# Reading a Designed Interface on a Methionine Sulfoxide Reductase

The target is peptide-methionine (R)-S-oxide reductase from a eukaryote, an enzyme that repairs oxidized methionine; the chain used here may be one domain of it. The binder is a 67-residue helical miniprotein.

Target sequence: MASSGGVSMAKSEEEWRAILSPEQFRILRLKGTEPPGTGEYNKFYGEGVYSCAGCGTPLYKSTTKFNSGCGWPAFFEGLPGAINRTPDPDGRRTEITCAACGGHLGHVFKGEGFKTPTDERHCVNSVSIKFAPPS

Starting binder sequence: DWLYYIEKNPQFLSELAYDFIDYVFLNGGYSEEAEKVWNKLIDEAKRRGKKKLLKYIIEKRKKILAQ

Predicted starting complex, target first:
């Protein structure tokens, strides 16, 4: 399958391993999870946008970030079209990925009773995302 | 800081269990630190009567030890 100069969907896992840090590769490509409470953005609430750490696609606005107390960054809504959802094979959780590159972000939980507009919690690894303040 | 979050956030016990299990399977399995977390998850699942979760944790622990 030929790449057309933008290599985001065409990157092999070996190519990802060459450009991502070991931790980024383990989480974004191998679907790992950072330990709770360790992430750069766990208790961070700066104004801006969070983008995929692998491909740079904008994923979440800071206005959707909230404190769930779970030990990971939590968002109640992704940007339009930015997030794909895939049930895990065991049926227990629903994976969320960057729609552009397939990078693993974490899991989404619904119906937990949080006082947010969607009652969803996108539980996202800090390693999977990169914050940028408004320009 | 798995142990801290398991103790402080019991409402997330299932999520912490699933995430810890994923973490250890990806990162090469057994360690003394991991053993403490396994034991804490099992103890908390028992204390809270989470029978399905407990079964899942025990099954996964057996699988990682068999690797």
């Amino acid at each position: 399958m030929a790449s057309s100069g933008g290599v985001s969907m065409a990157k092999s896992e070996e190519e990802w391993r060459a450009i991502l840090s070991p931790e980024q590769f383990r989480i974004l490509r191998l679907k790992g999870t950072e330990p709770p409470g360790t992430g750069e953005y766990n208790k961070f609430y700066g104004e801006g946008v969070y983008s995929c750490a692998g491909c740079g696609t904008p994923l979440y606005k800071s206005t959707t970030k909230f404190n769930s107390g779970c030990g990971w960054p939590a968002f109640f809504e992704g940007l339009p079209g930015a997030i794909n959802r895939t049930p895990d094979p065991d049926g227990r959780r629903t994976e969320i990925t960057c729609a552009a590159c397939g990078g693993h972000l974490g899991h989404v939980f619904k119906g937990e009773g949080f006082k947010t507009p969607t009652d969803e919690r996108h539980c996202v690894n800090s390693v999977s995302i990169k914050f940028a303040p408004p320009s | 800081d798995w142990l801290y979050y398991i103790e402080k956030n019991p409402q997330f016990l299932s999520e912490l269990a699933y995430d810890f299990i994923d973490y250890v399977f990806l990162n090469g399995g057994y360690s003394e630190e991991a053993e403490k977390v396994w034991n804490k998850l099992i103890d908390e699942a028992k204390r809270r009567g989470k029978k399905k979760l407990l079964k899942y944790i025990i099954e996964k622990r057996k699988k990682i030890l068999a690797q």

Structures and outcomes alike are computed here; nothing has been measured at the bench.

## The site

The binder covers a mixed surface. One part is a loop rich in proline and glycine, T33 to T38 on the target, with the target's W72 close by. Another is the turn S68 to G71, near F109, F114 and R121. A third is a pair of arginines, R92 and R93.

In the starting model, the binder's first helix places W2 on P35, P36 and W72, and Y5 on P36, G37, C70 and G71. F12, in the loop that follows, sits against S68, G69, C70, F114 and R121. The second helix supplies E15, L16, Y18, D19, D22, Y23 and L26. Each mutation below is made on the working design, the best one so far.

## The turn at S68 to G71 and its neighbors

The first design carries E15Q. On the binder's second helix, E15 packs on the target's F109 and forms a salt bridge with R121. Taken on its own, E15Q is predicted to favor binding, and it joins the working design. Q15 still reaches R121, now through a hydrogen bond, and touches W72 as well as F109. A hydrogen bond between N27 and the target's R26 disappears. One inference is that a neutral amide is more comfortable than a full charge beside two aromatic residues.

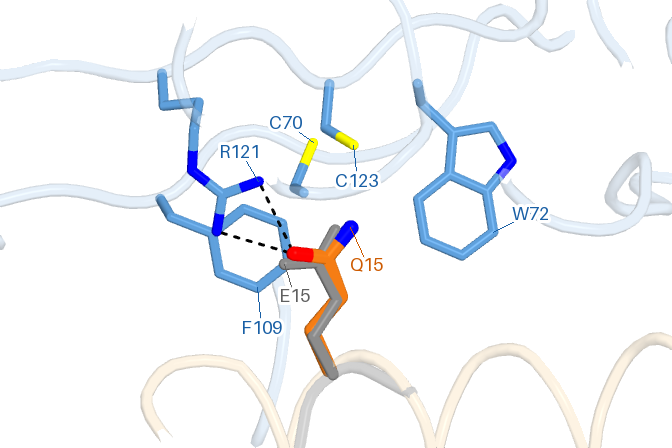
Close-up of E15Q, with the old side chain in gray, the new one in orange, and target residues including W72, F109 and R121 in blue. Only one of the repeated predictions is pictured each time, with dashes for its possible hydrogen bonds; the text goes by what most predictions agree on, which may be fewer bonds.

The next design carries Y5I. Y5, on the first helix, lies over P36, G37, C70 and G71. Binding with Y5I is predicted to worsen by a wide margin, so Y5 stays. The model no longer settles on a trustworthy placement, which leaves no new contacts to interpret. Isoleucine has no aromatic ring to spread over the proline and glycines, and that loss is a plausible cause.

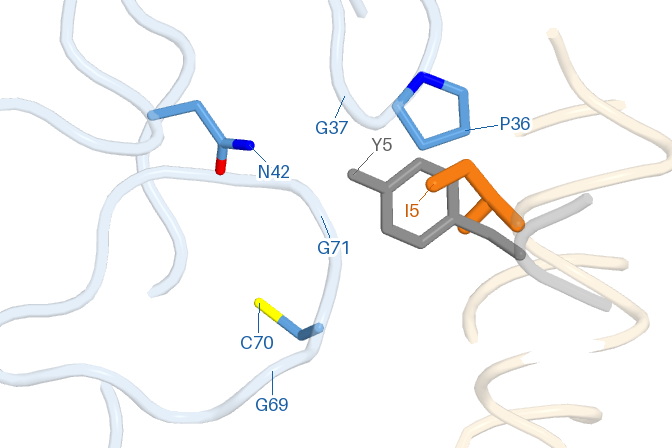
Close-up of Y5I near target residues P36, G37, C70 and G71.

Now consider F12Y. The F12 ring touches S68, G69, C70, F114 and R121. The F12Y variant's engagement with the target likely remains steady, and the working design keeps F12. Y12 holds most of the same contacts, gains a hydrogen bond to the backbone of S68 and loses its touch on F114. Keeping the aromatic ring probably matters more here than the added hydroxyl.

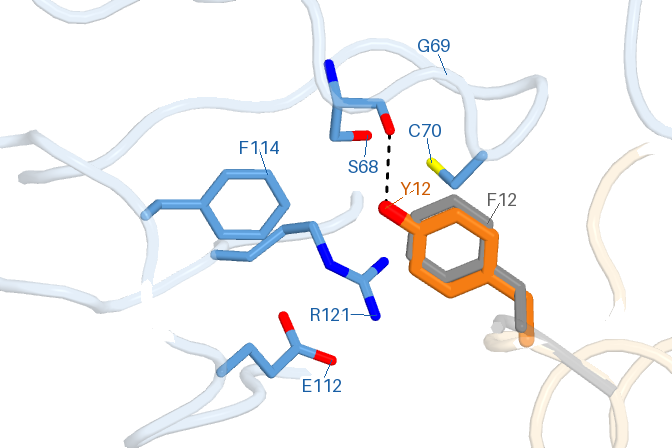
Close-up of F12Y near target residues S68, G69, C70, F114 and R121.

## The arginine pair

The next design carries Y18W. Y18 is on the second helix, with its ring against R92 and R93. Let's talk about Y18W: it isn't predicted to change binding to the target, and Y18 is retained. W18 rests on the same two arginines. Swapping one large aromatic for another seems to offer these positive charges nothing new.

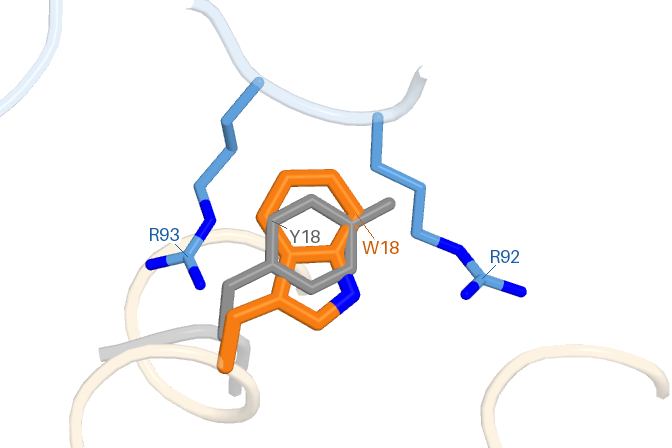
Close-up of Y18W near target residues R92 and R93.

One position along, the mutation is D19V. In the working design, D19 packs on W72 and makes a salt bridge with R93. Regarding the target, the D19V variant is predicted to be a worse binder than the working design, so D19 stays. V19 packs on T33 and W72 but cannot pair with R93, and the binder's W2 loses its contact with W72. A nonpolar side chain probably leaves the arginine poorly satisfied.

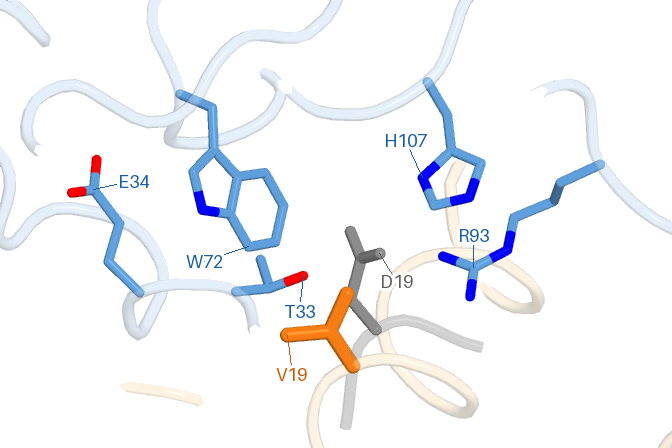
Close-up of D19V near target residues T33, W72 and R93.

## The proline loop, W72 and the turn beside them

The next design carries W2F. W2, near the start of the first helix, covers P35, P36 and W72. Picture the target bound by the W2F variant: it is expected to associate far less readily than the working design, which keeps W2. No reliable pose emerges. Phenylalanine is aromatic too, so a ring alone appears insufficient; its smaller surface may be the problem.

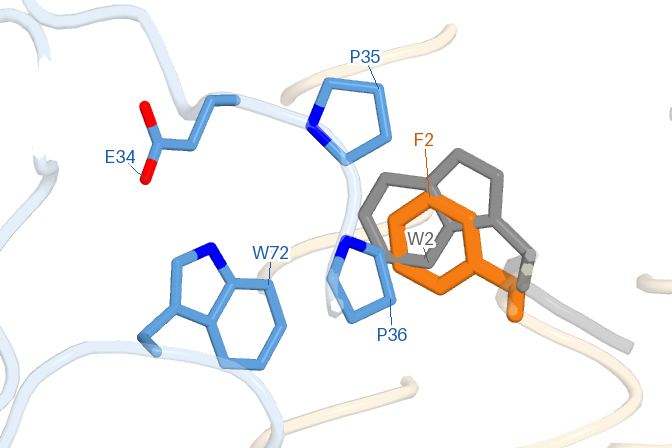
Close-up of W2F near target residues P35, P36 and W72.

Back in the binder's loop, the mutation is F12M, replacing the ring that touches S68, G69, C70, F114 and R121. Taken on its own, F12M appears to disfavor binding strongly in the predictions, and F12 stays. The modelled complex loses its confident arrangement. Methionine is nonpolar and fairly large, so the missing piece is plausibly the flat aromatic ring.

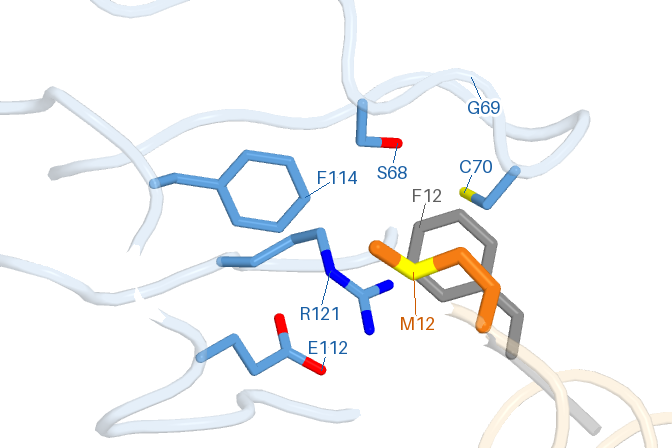
Close-up of F12M near target residues S68, G69, C70, F114 and R121.

The next design carries Q15H. Q15 packs on W72 and F109 and hydrogen-bonds to R121. Binding with Q15H is predicted to worsen, by a plain rather than a large margin, and Q15 remains. H15 keeps F109 and the hydrogen bond to R121 but drops W72. With so much preserved, the contacts don't firmly explain the decline.

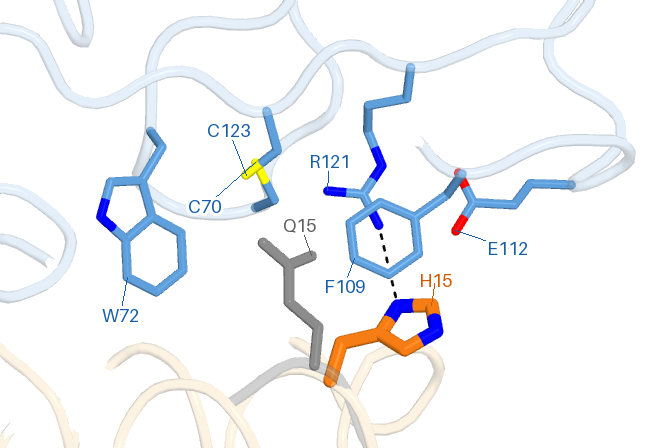
Close-up of Q15H near target residues W72, F109 and R121.

F12D puts a short, charged side chain where the F12 ring meets S68, G69, C70, F114 and R121. The F12D variant's engagement with the target likely fades sharply, and F12 is kept. The prediction gives no dependable interface to read. An acid could in principle attract R121, but it cannot replace the ring's nonpolar surface, which is the likelier issue.

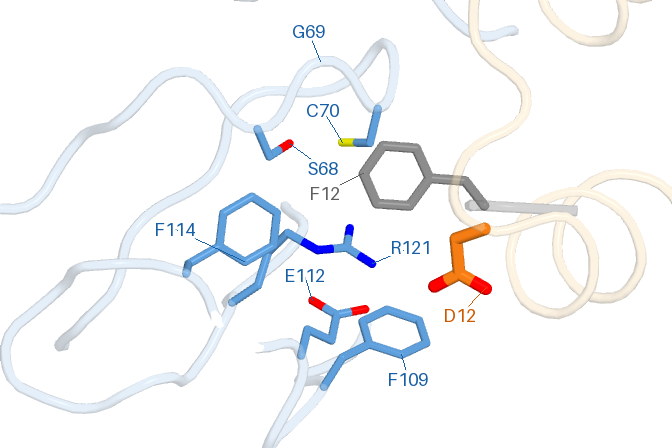
Close-up of F12D laid onto the earlier design's pose, near target residues S68, C70, F109, F114 and R121.

F12I, at the same position, offers a branched nonpolar side chain in place of the ring and its contacts with S68, G69, C70, F114 and R121. Let's talk about F12I: it is predicted to hurt binding to the target badly, so F12 stays. Again the model finds no convincing placement. Greasiness without aromaticity appears not to be enough.

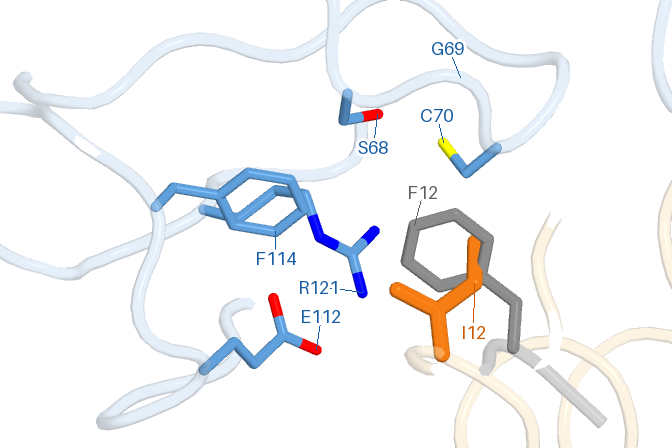
Close-up of F12I near target residues S68, G69, C70, F114 and R121.

## The P35 edge

The next design carries Y23R. Y23, farther along the second helix, packs on the target's P35. Regarding the target, the Y23R variant is predicted to be as good a binder as the working design, which keeps Y23. R23 still packs on P35, and adds a salt bridge with the target's own E23 and a hydrogen bond to the backbone of T33. The new polar contacts may simply offset the loss of the ring.

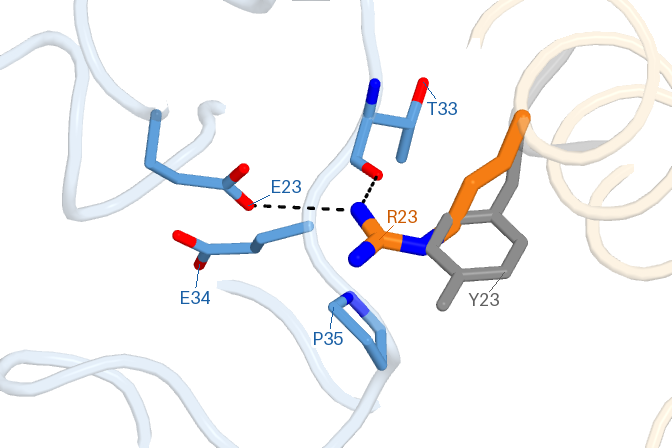
Close-up of Y23R near target residues E23, T33 and P35.

W2L returns to the first helix, where W2 covers P35, P36 and W72. Picture the target bound by the W2L variant: it is expected to associate far less readily than the working design, and W2 stays. No confident interface forms. Leucine is nonpolar but much smaller than tryptophan and has no ring, so it probably cannot cover this patch.

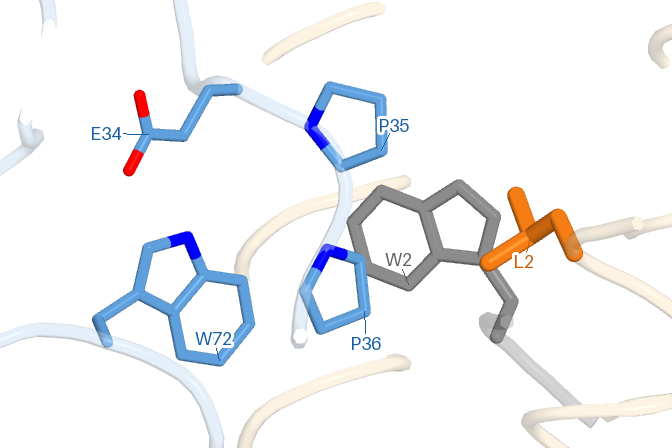
Close-up of W2L near target residues P35, P36 and W72.

## R92, R93 and the helix facing them

The next design carries D19Q. D19 packs on W72 and forms a salt bridge with R93. Taken on its own, D19Q is predicted to favor binding, and it joins E15Q in the working design. Q19 packs on T33 and W72 and hydrogen-bonds to R93. A neutral side chain that can still satisfy the arginine may suit a spot beside tryptophan better than a charged one.

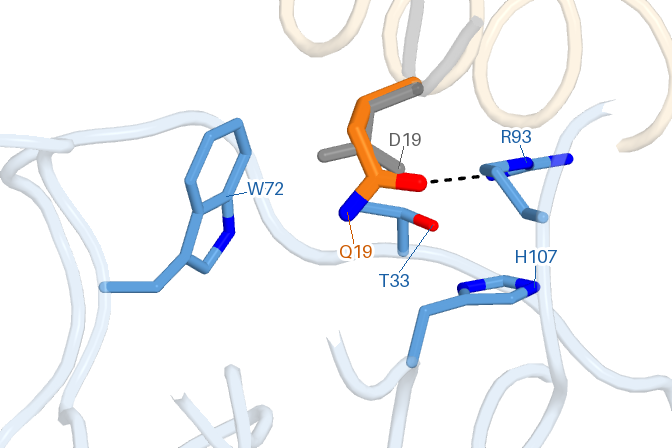
Close-up of D19Q near target residues T33, W72 and R93.

Next is Y18D, at the position where Y18 packs on R92 and R93. Binding with Y18D is predicted to improve, and the mutation is carried forward. D18 makes a salt bridge with R92 while still packing on R93, and the binder's S14 picks up a hydrogen bond to R92. The likely reason is charge: an acid complements an arginine in a way that a neutral ring cannot.

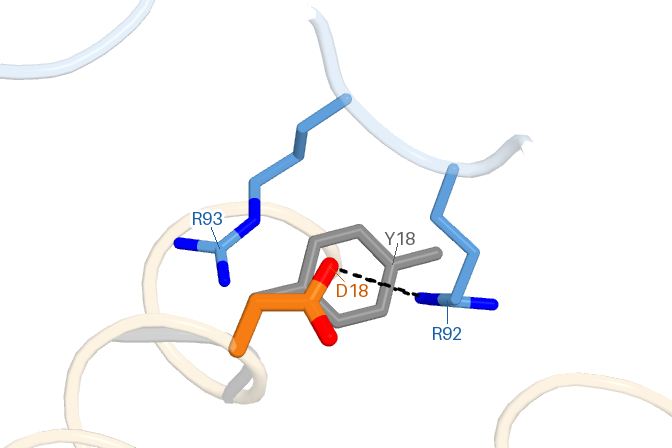
Close-up of Y18D near target residues R92 and R93.

## The turn, the proline edge and R92

F12Y now gets a second test, on a working design that has changed since the first. F12 still touches S68, G69, C70, F114 and R121. The F12Y variant's engagement with the target likely remains steady, and F12 is kept. Y12 hydrogen-bonds to the backbone of S68 and packs on S68, C70 and R121, without G69 or F114. As before, the gain and the losses seem to balance while the ring is kept.

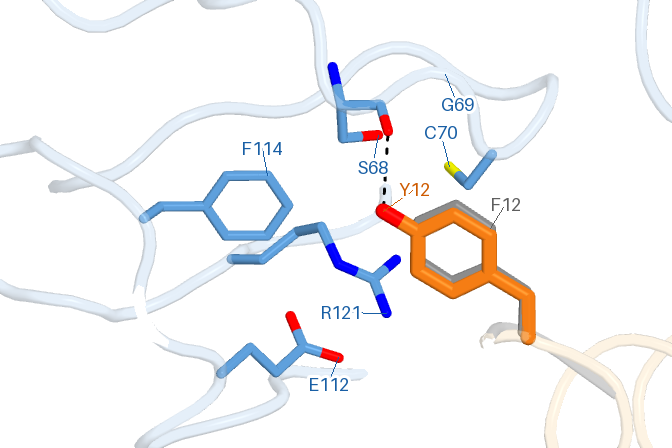
Close-up of F12Y near target residues S68, G69, C70, F114 and R121.

The next design carries Y23L, at the position where Y23 packs on P35. Let's talk about Y23L: it is predicted to hurt binding to the target, so Y23 stays. L23 still packs on P35, so that contact alone is evidently not the whole story. Leucine has neither tyrosine's ring nor arginine's polar reach, which may be why it falls short.

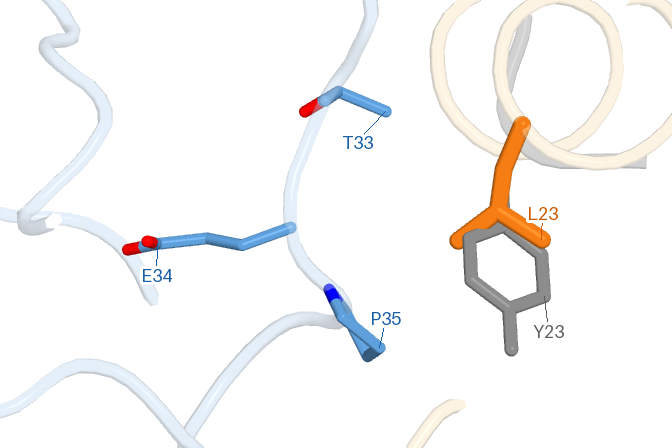
Close-up of Y23L near target residues T33, E34 and P35.

S14A removes the hydroxyl that hydrogen-bonds to R92. Regarding the target, the S14A variant is predicted to be as good a binder as the working design, which keeps S14. A14 makes almost no contact with R92, and F12 loses its touch on S68. That hydrogen bond probably contributes little, perhaps because D18 already engages R92.

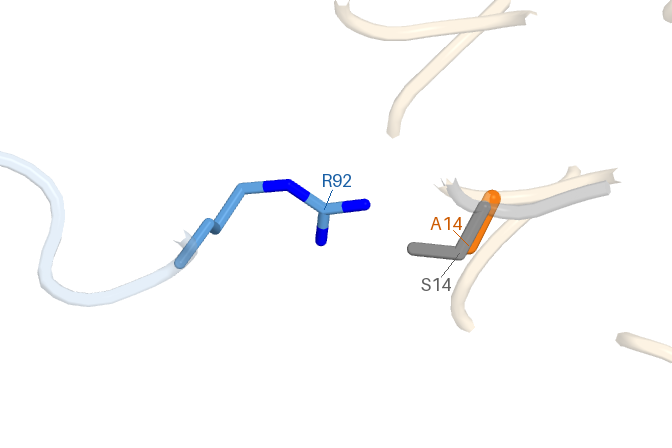
Close-up of S14A near target residue R92.

## The resulting interface

The best design overall is the working design with E15Q, D19Q and Y18D. It is predicted to bind far better than the starting design, with a confidently modelled interface.

Final binder sequence: DWLYYIEKNPQFLSQLADQFIDYVFLNGGYSEEAEKVWNKLIDEAKRRGKKKLLKYIIEKRKKILAQ

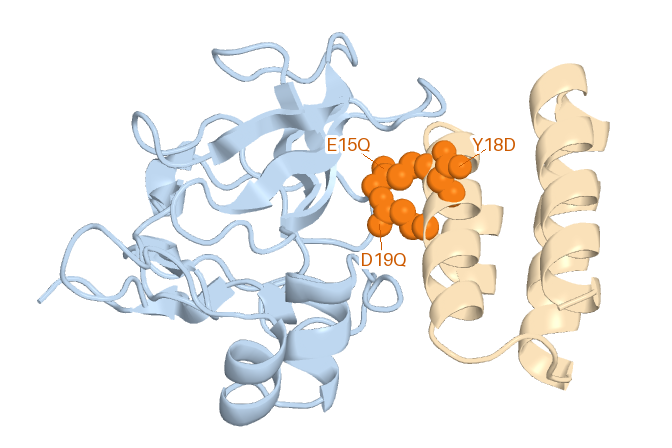
The whole final complex, with the target in pale blue, the binder in pale orange, and the side chains that differ from the start as orange spheres.

## What this target wants from a binder

The predictions favor a strongly aromatic core. Position 2 wants tryptophan over P35, P36 and W72; both phenylalanine and leucine fall far short. Position 12 wants an aromatic ring against the S68 to C70 turn: phenylalanine and tyrosine do equally well, while methionine, isoleucine and aspartate all fare much worse. Position 5 appears to want its tyrosine, though only isoleucine was tried against it.

Around that core, the arginines call for polar partners fitted to their surroundings. Glutamine is favored at position 15, facing R121, and at position 19, between W72 and R93. Aspartate is favored at position 18, where it meets R92. So the lesson is not "add negative charge near arginine": two acids gave way to glutamine, and one aromatic gave way to an acid. At position 19, a purely nonpolar valine is disfavored.

At position 23, tyrosine and arginine look interchangeable, while leucine is weaker. Position 14 tolerates losing its hydroxyl. L16, D22 and Y56 also touch the target in the final model, but no mutation tests them, so their importance remains open.